The target is a DUF2185 domain-containing protein from the Terrabacteria group, possibly just one domain of it: MEINKEWKFNDVENTAVFTTMQVINEDMPILYVSHDEEDGAWQFHHGENINIEDAMIVSLAHMVYLDGTLTQLVDLPLGWIATRKSINDSWKKERK

The starting binder is a nanobody: EVQLVESGGGLVQAGGSLRLSCVASGITDALQWAAWYRQPPGNERDWVATIINVLTMYADSVKGRFTVSRDNAKNTLYLQMNSLEPEDTATYYCWDKLNKIWGQGTLVTVSS

The two are predicted to dock like this:
């Protein structure tokens, strides 16, 4: 059985987004997400404390492929963050 | 005191080149996630280019003509603008996303 997934984000699939080498290359879980007010950018981090030299830019679709739970954040407003303690915990959304 | 100061703007003929500089003072980790914006006369401020560490991104209208770079030793962000067009006429601003600081801008005028 094949499931036809519909794209959920308002941003297009190839939207450039920020993440880290830890998420991409080291398979660390995504635990911090921000939807930035000033430029509309999305960031997906392995935690709140990241090193800028570990920055990677990938497509939004790539991040959703890695972690489908990110679709729970499609309604995260500009200027808000979502955090969780582990991949098994619910997202906590708050204004940054 | 932390501030960003742009320079290098001026009048240039179409097809010409300019290099803008943005010097950060008062902090040691400035411009690690930084951008150039421009505001054409009578219009809203538009995104031009972003640098995050060593990664760069550009607006479609400037791809292939503009290059953003940074010299950490000089705390300076650059925008190399080649093949300038009259539509590039604007006040150019640098922005430090992490420190949330804007520069005051430098005017670029491209004549036909």
């Amino acid at each position: 059985m094949e499931i036809n997934k519909e794209w959920k984000f308002n941003d297009v699939e190839n939207t450039a987004v920020f993440t880290t080498m830890q998420v991409i290359n080291e398979d660390m879980p995504i635990l911090y997400v921000s939807h930035d007010e000033e430029d509309g950018a999305w960031q997906f981090h392995h935690g709140e404390n990241i090193n800028i030299e570990d920055a990677m830019i990938v497509s939004l679709a790539h991040m959703v492929y890695l972690d489908g739970t990110l679709t729970q954040l499609v309604d995260l407003p500009l200027g808000w963050i979502a955090t969780r303690k582990s991949i098994n915990d619910s997202w906590k959304k708050e204004r940054k | 005191e932390v501030q960003l100061v742009e320079s290098g703007g001026g009048l240039v003929q179409a097809g010409g080149s300019l290099r803008l500089s943005c010097v950060a003072s008062g902090i040691t980790d400035a411009l690690q996630w930084a951008a150039w914006y421009r505001q054409p006369p009578g219009n809203e401020r538009d995104w031009v280019a972003t640098i995050i560490n060593v990664l760069t991104m550009y607006a479609d209208s400037v791809k292939g003509r503009f290059t953003v770079s940074r010299d950490n030793a000089k705390n300076t962000l650059y925008l190399q603008m080649n093949s300038l067009e009259p539509e590039d006429t604007a006040t150019y601003y640098c922005w430090d996303k992490l420190n949330k600081i804007w520069g005051q801008g430098t005017l670029v005028t491209v004549s036909s």

The site on the target includes helical residues Ile52 and Glu53, strand residues Ala16, Phe18, Asp36, Ala41, Gln43 and Ala55 through Ser59, and loop residues Asn14, Thr15, Glu38 and Asp39. The nanobody approaches with all three of its CDR loops. Numbering runs sequentially along each chain and follows no antibody scheme.

Every structure and every change in binding here is computed, not measured. Each step mutates the template, meaning the best design so far, and its mutations are kept only if they improve on it.

True or false: I52L would cost the binder some of its binding to the target. True, binding is predicted to weaken. The binder's Ile52, in CDR2, rests against the target's Phe18, Ile52 and Ile57. Leucine is just as hydrophobic but branches farther from the backbone. The variant has no reliable modelled pose, so contacts cannot explain the decline.

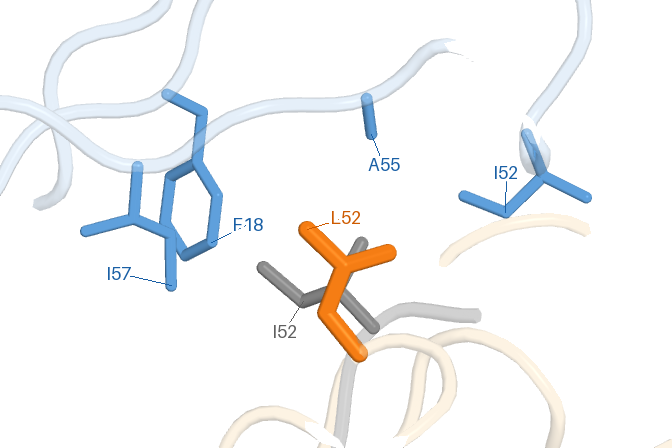
I52L near the target's Phe18, Ile52, Ala55 and Ile57, with the old side chain gray, the new one orange and the target's residues blue. Only one of the repeated predictions is pictured each time, with dashes for its possible hydrogen bonds; some don't hold up in repeat predictions, and the text doesn't count them.

Is the binder worse than the template after W33E/K97E? Yes, it is predicted to bind far worse. Trp33 in CDR1 lies against the target's Phe18, Gln43 and Ile52, while Lys97 in CDR3 forms salt bridges to the target's Asp36 and Asp39. The variant cannot be placed with confidence. Losing a broad aromatic ring and facing acids with another acid are both plausible causes.

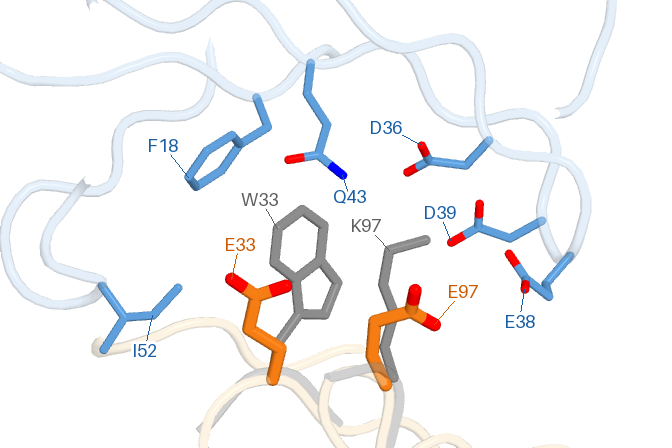
W33E/K97E laid onto the template's pose, near the target's Phe18, Asp36, Asp39, Gln43 and Ile52.

If we introduce L55Q/K100T, should we expect the binder to improve? Yes, a large improvement is expected. Leu55 in CDR2 simply leans on the target's Ala55, Met56 and Ile57. Glutamine keeps touching Met56 and hydrogen-bonds to the backbone of Ala55 and Ile57, which suggests that this strand welcomes a polar partner. Nearby, the binder's Asn53 gains a hydrogen bond to the target's Ile52 backbone, and its Trp47 and Met57 reach the target's Ala16 and Val58, respectively.

In CDR3, Thr100 gives up the salt bridge from Lys100 to the target's Glu38 and finds no lasting replacement. This step cannot divide the credit, and both mutations enter the template.

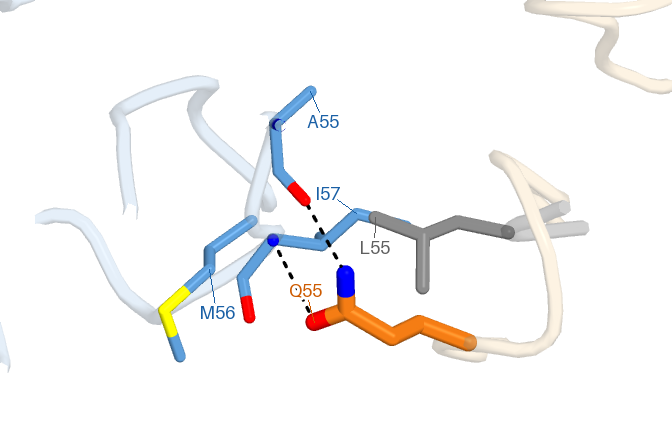
L55Q beside the target's Ala55, Met56 and Ile57.

True or false: K97I would weaken binding. True, and the predicted loss is large. Isoleucine has no charge to pair with the target's Asp36 and Asp39, as Lys97 does, and no dependable pose emerges. Because the mutation comes alone, it shows that the lysine matters, most likely through those salt bridges.

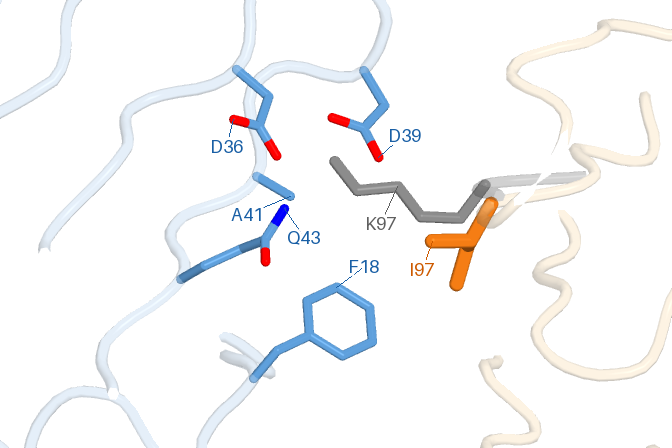
K97I laid onto the template's pose, near the target's Phe18, Asp36, Asp39, Ala41 and Gln43.

Does I51L/Q55L leave us with a worse binder than the template? Yes, its computed binding is worse. Position 51 in CDR2 has no persistent contact with the target before or after. Leu55 covers the target's Ala55, Met56 and Ile57, but its side chain cannot make glutamine's hydrogen bonds. The binder's Asn53 also loses its bond to the target's backbone, and Trp33 and Trp47 lose packing. The contacts point toward position 55, though the pair leaves that unproven.

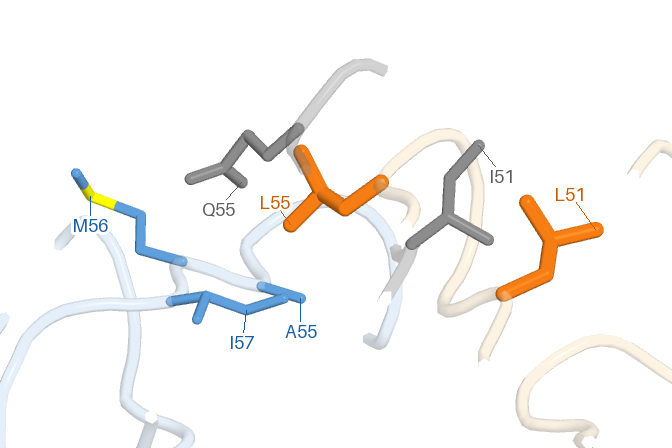
I51L/Q55L with the target's Ala55, Met56 and Ile57.

Should we expect an improvement from N53D/Y58N, both in CDR2? No, a decline is predicted. Asn53 hydrogen-bonds to the backbone of the target's Ile52, whereas Asp53 only grazes the target's Glu53. Aspartate lacks the amide that can donate to a backbone carbonyl, and it brings like charges together, either of which may hurt. Tyr58 merely brushes the target's Asn14, and Asn58 makes no regular contact. The binder's Trp33 and Leu98 also slip off the target's Ile52.

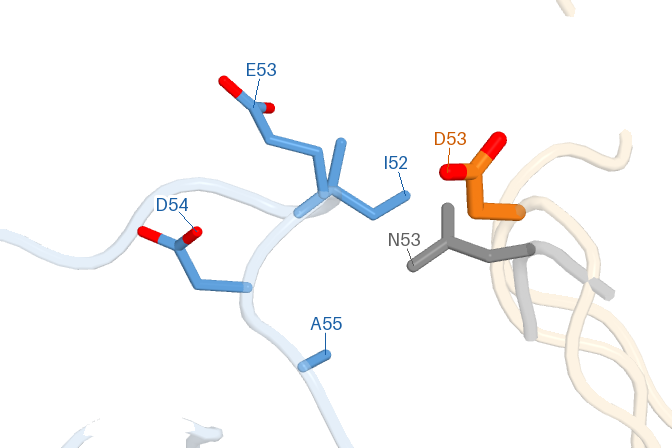
N53D near the target's Ile52, Glu53, Asp54 and Ala55.

True or false: I51L/W95L would cost the binder some of its grip. True, the modelled binding is much weaker. Trp95 in CDR3 lies along the target's Glu38 and Asp39 and hydrogen-bonds to Asp39. Leucine, smaller and without the ring NH, retains only the packing against Asp39. A new salt bridge from the binder's Lys97 to Glu38 does not make up the difference. Position 51 again stays clear of the target, making the lost tryptophan the likelier cause.

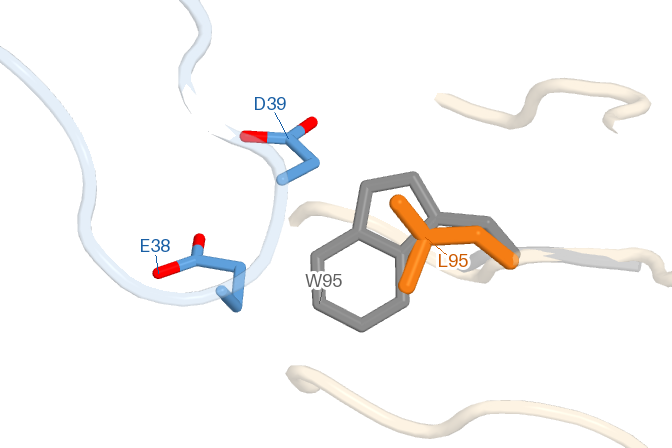
W95L beside the target's Glu38 and Asp39.

Is the binder worse than the template after I51N? No, it is predicted to bind about the same. Neither isoleucine nor asparagine holds a contact with the target here, which may be why the switch from hydrophobic to polar matters so little. The template keeps Ile51.

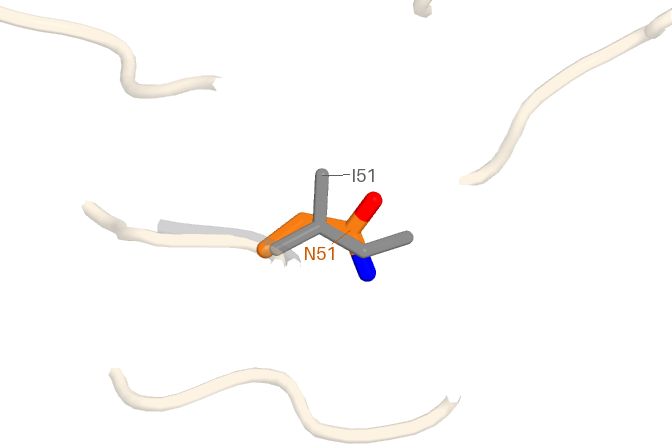
I51N, with no target residue close enough to be drawn.

If we introduce M57L/W95R, should binding improve? No, expect a steep decline. Met57 in CDR2 spreads across the target's Asn14, Ala16, Ile57, Val58 and Ser59, and Trp95 meets the target's Glu38 and Asp39. Arginine might seem a natural partner for those acids, but it lacks tryptophan's broad ring, and leucine lacks methionine's reach. With the variant's pose uncertain, neither mutation can be singled out.

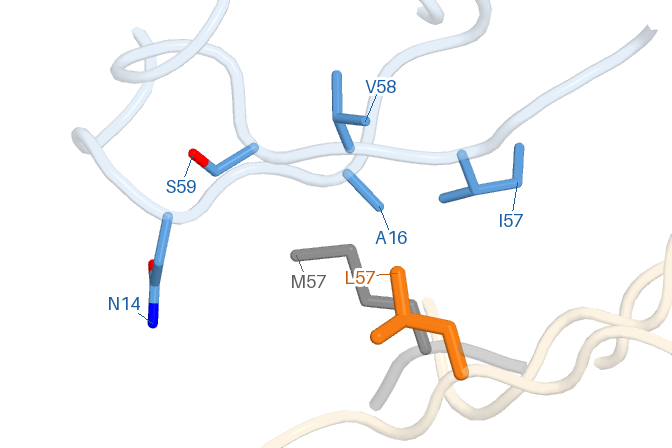
M57L near the target's Asn14, Ala16, Ile57, Val58 and Ser59.

True or false: the binder would lose binding with Y58R/K97N. True, a great deal of it, by prediction. Tyr58 has only a glancing contact with the target's Asn14, while Lys97 pairs with the target's Asp36 and Asp39. No trustworthy pose is found. Asparagine is polar but short and neutral, so the result fits a need for positive charge at 97, although Arg58 may contribute.

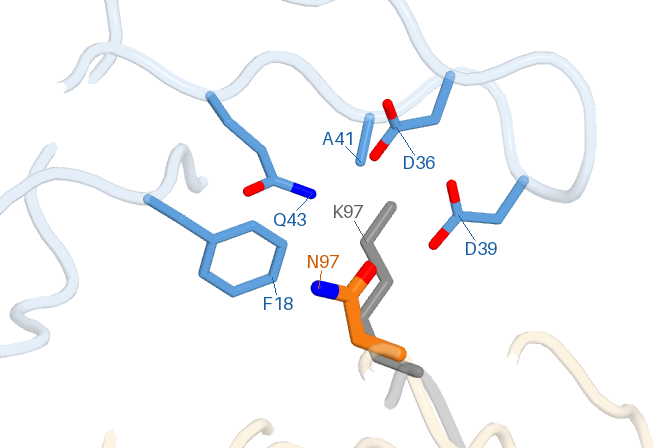
K97N near the target's Phe18, Asp36, Asp39, Ala41 and Gln43.

Does M57V make a worse binder than the template? Yes, it is expected to bind worse. Of the target surface that methionine covers, from Asn14 and Ala16 across to Ser59, valine reaches only Ile57. The binder's Trp47 and Trp102 also lose packing against the target's Ala16 and Asp39, respectively, and Asn53 loses its hydrogen bond. Hydrophobicity alone seems insufficient here without a long, flexible side chain.

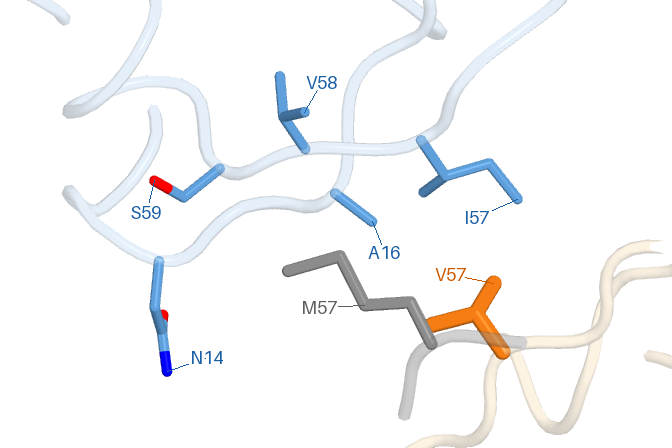
M57V near the target's Asn14, Ala16, Ile57, Val58 and Ser59.

Should we expect Q32G/W33G to improve the binder? No, expect a large decline. In the template, Gln32 in CDR1 has no stable contact with the target, but Trp33 covers the target's Phe18, Gln43 and Ile52. The variant settles into no convincing pose. Removing the ring probably leaves a gap, and adjacent glycines may also loosen the loop.

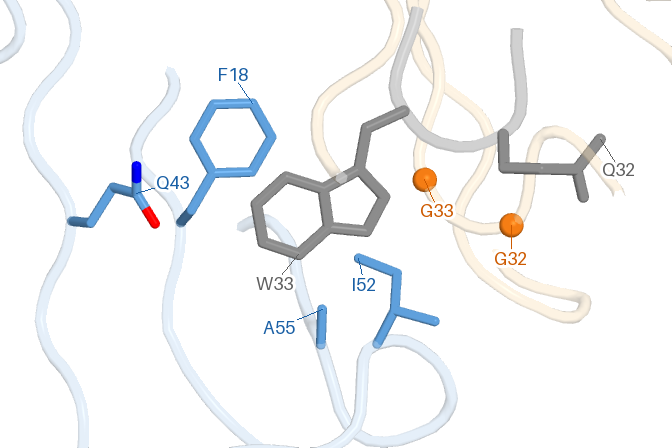
Q32G/W33G near the target's Phe18, Gln43, Ile52 and Ala55.

True or false: I52P would take away some binding. True, the computed loss is large. The binder's Ile52 now sits against the target's Ala55 and Ile57, and with proline the pose becomes uncertain. Proline has less reach, restricts the backbone and removes its NH, so it may distort CDR2 as well as weaken the packing.

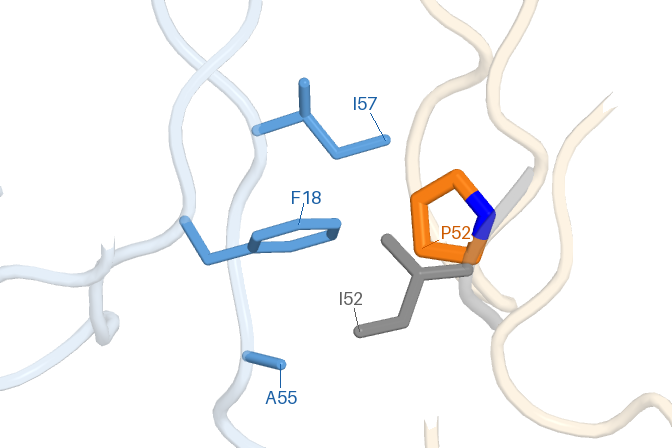
I52P laid onto the template's pose, near the target's Phe18, Ala55 and Ile57.

Is the binder worse than the template after Q55L alone? Yes, it is predicted to bind worse. Leucine touches the target's Ala55 and Met56, but the hydrogen bonds to the target's Ala55 and Ile57 backbone disappear. So does the bond made by the binder's Asn53, and its Trp47 and Met57 both leave the target's Ala16. This reversal isolates position 55: glutamine itself helps, apparently by anchoring CDR2 to the strand.

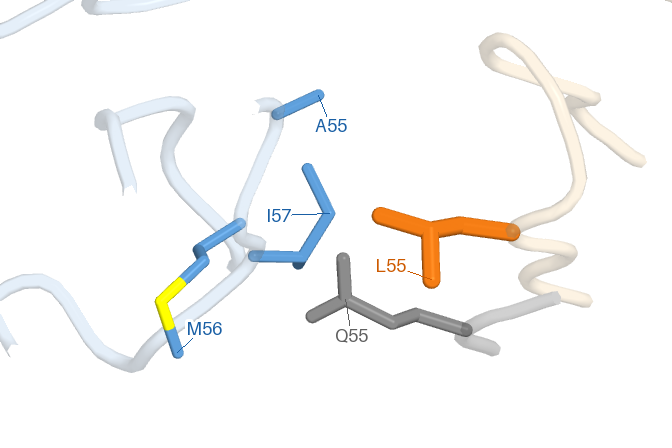
Q55L beside the target's Ala55, Met56 and Ile57.

If we introduce I52L into the present template, should we expect an improvement? Yes, a large one is predicted. Isoleucine reaches the target's Ala55 and Ile57, and leucine adds Phe18 and Met56, although the binder's Trp33 loses touch with the target's Ile52. Leucine's shape seems to fill this hydrophobic patch better, and it joins the template.

The same mutation fares worse in the first step, and the two backgrounds differ only by L55Q/K100T. Perhaps Gln55 holds the loop where leucine can fit. A mutation's value can depend on the rest of the binder.

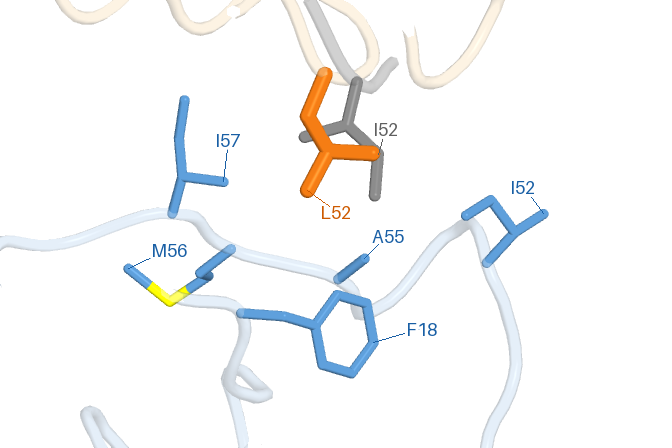
I52L among the target's Phe18, Ile52, Ala55, Met56 and Ile57.

True or false: Q55F would reduce binding. True, and sharply so in the prediction. Gln55 now touches the target's Met56 and Ile57 and hydrogen-bonds to the Ile57 backbone. Phenylalanine keeps only the packing against Ile57. The binder's Trp33 regains the target's Ile52, but Leu52 leaves the target's Met56, Trp47 leaves Ala16, and framework Tyr37 loses a hydrogen bond to the target's Asp39 backbone. Hydrophobic bulk appears to be a poor substitute for the amide.

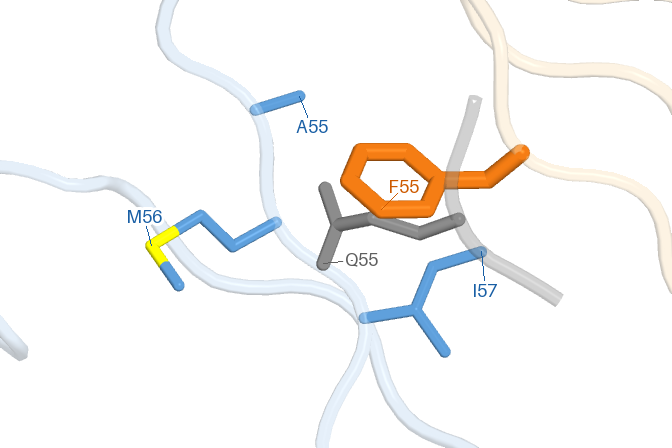
Q55F beside the target's Ala55, Met56 and Ile57.

Is the binder worse than the template after Q55N/M57A? Yes, its modelled binding is far worse. Both shortened side chains touch only the target's Ile57. Asn55 retains an amide yet makes no backbone hydrogen bond, perhaps because it is a carbon too short. The binder's Ala57 gives up the target's Ala16, Val58 and Ser59, and its Tyr58 and Asp60 lose contacts with the target's Asn14. Reach probably matters at both positions, though their shares cannot be separated.

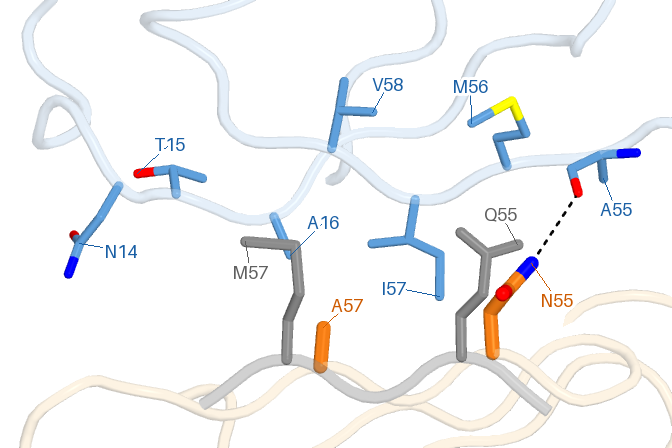
Q55N/M57A near the target's Asn14, Ala16, Met56, Ile57 and Val58.

If we introduce T50I, should we expect a better binder? Yes, an improvement is expected. Thr50 in CDR2 only skims the target's Ala16 and Ile57, while isoleucine packs against both and against Phe18. Trading a hydroxyl for a longer hydrocarbon branch plausibly suits this nonpolar surface. The binder's Trp33 returns to the target's Ile52, Met57 reaches the target's Asn14, and Lys97 exchanges packing on Asp39 for packing on Phe18 while keeping its salt bridges. The mutation is kept.

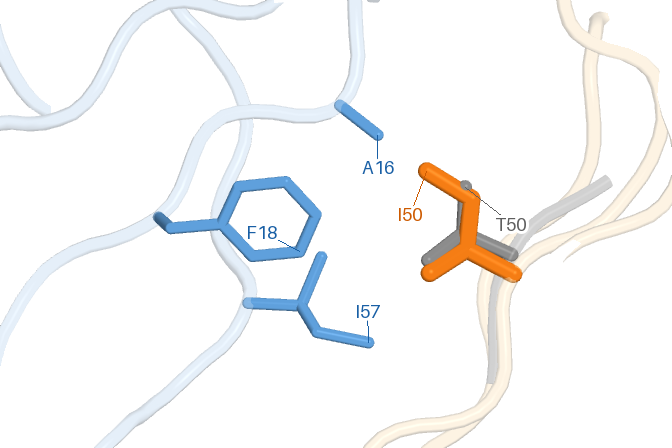
T50I beside the target's Ala16, Phe18 and Ile57.

The best design overall carries T50I/I52L/L55Q/K100T. It is predicted to bind far better than the starting nanobody, and its interface is modelled with confidence.

Its sequence is: EVQLVESGGGLVQAGGSLRLSCVASGITDALQWAAWYRQPPGNERDWVAIILNVQTMYADSVKGRFTVSRDNAKNTLYLQMNSLEPEDTATYYCWDKLNTIWGQGTLVTVSS

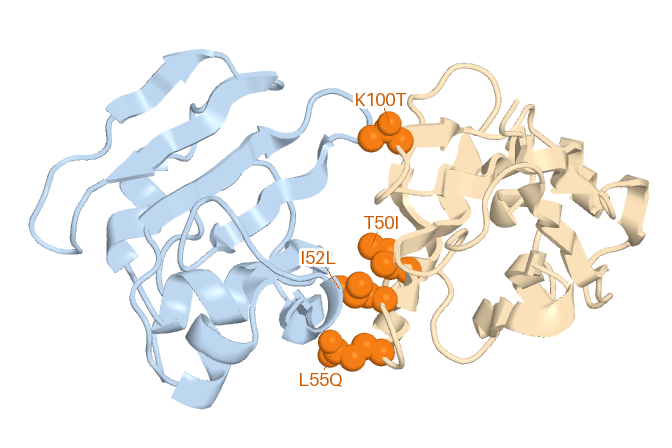
The whole final complex, with the target pale blue, the binder pale orange and the side chains that differ from the start shown as orange spheres.

For this target, the predictions favor well-fitted hydrophobic side chains over its Ala16, Phe18 and Ile57. On the binder, that means Ile50, Leu52 in the L55Q/K100T background, and a long Met57 extending to the target's Val58 and Ser59. Alongside them, they favor amides that can hydrogen-bond to the target's backbone: Gln55 and, less certainly, Asn53.

At the target's acidic Asp36, Glu38 and Asp39, the predictions favor keeping the binder's Lys97, while a lysine at 100 appears dispensable. The binder's Trp95 beside those acids and Trp33 over the target's Phe18 also look worth keeping, although each is changed only alongside another mutation. Framework residues Tyr37, Trp47, Asp60 and Trp102 add contacts but are untested, and position 51 offers no direct hold on the target.

The predictions argue against removing the positive charge at the binder's position 97, shortening 57, putting proline at 52, or replacing the glutamine at 55 with a hydrophobic side chain.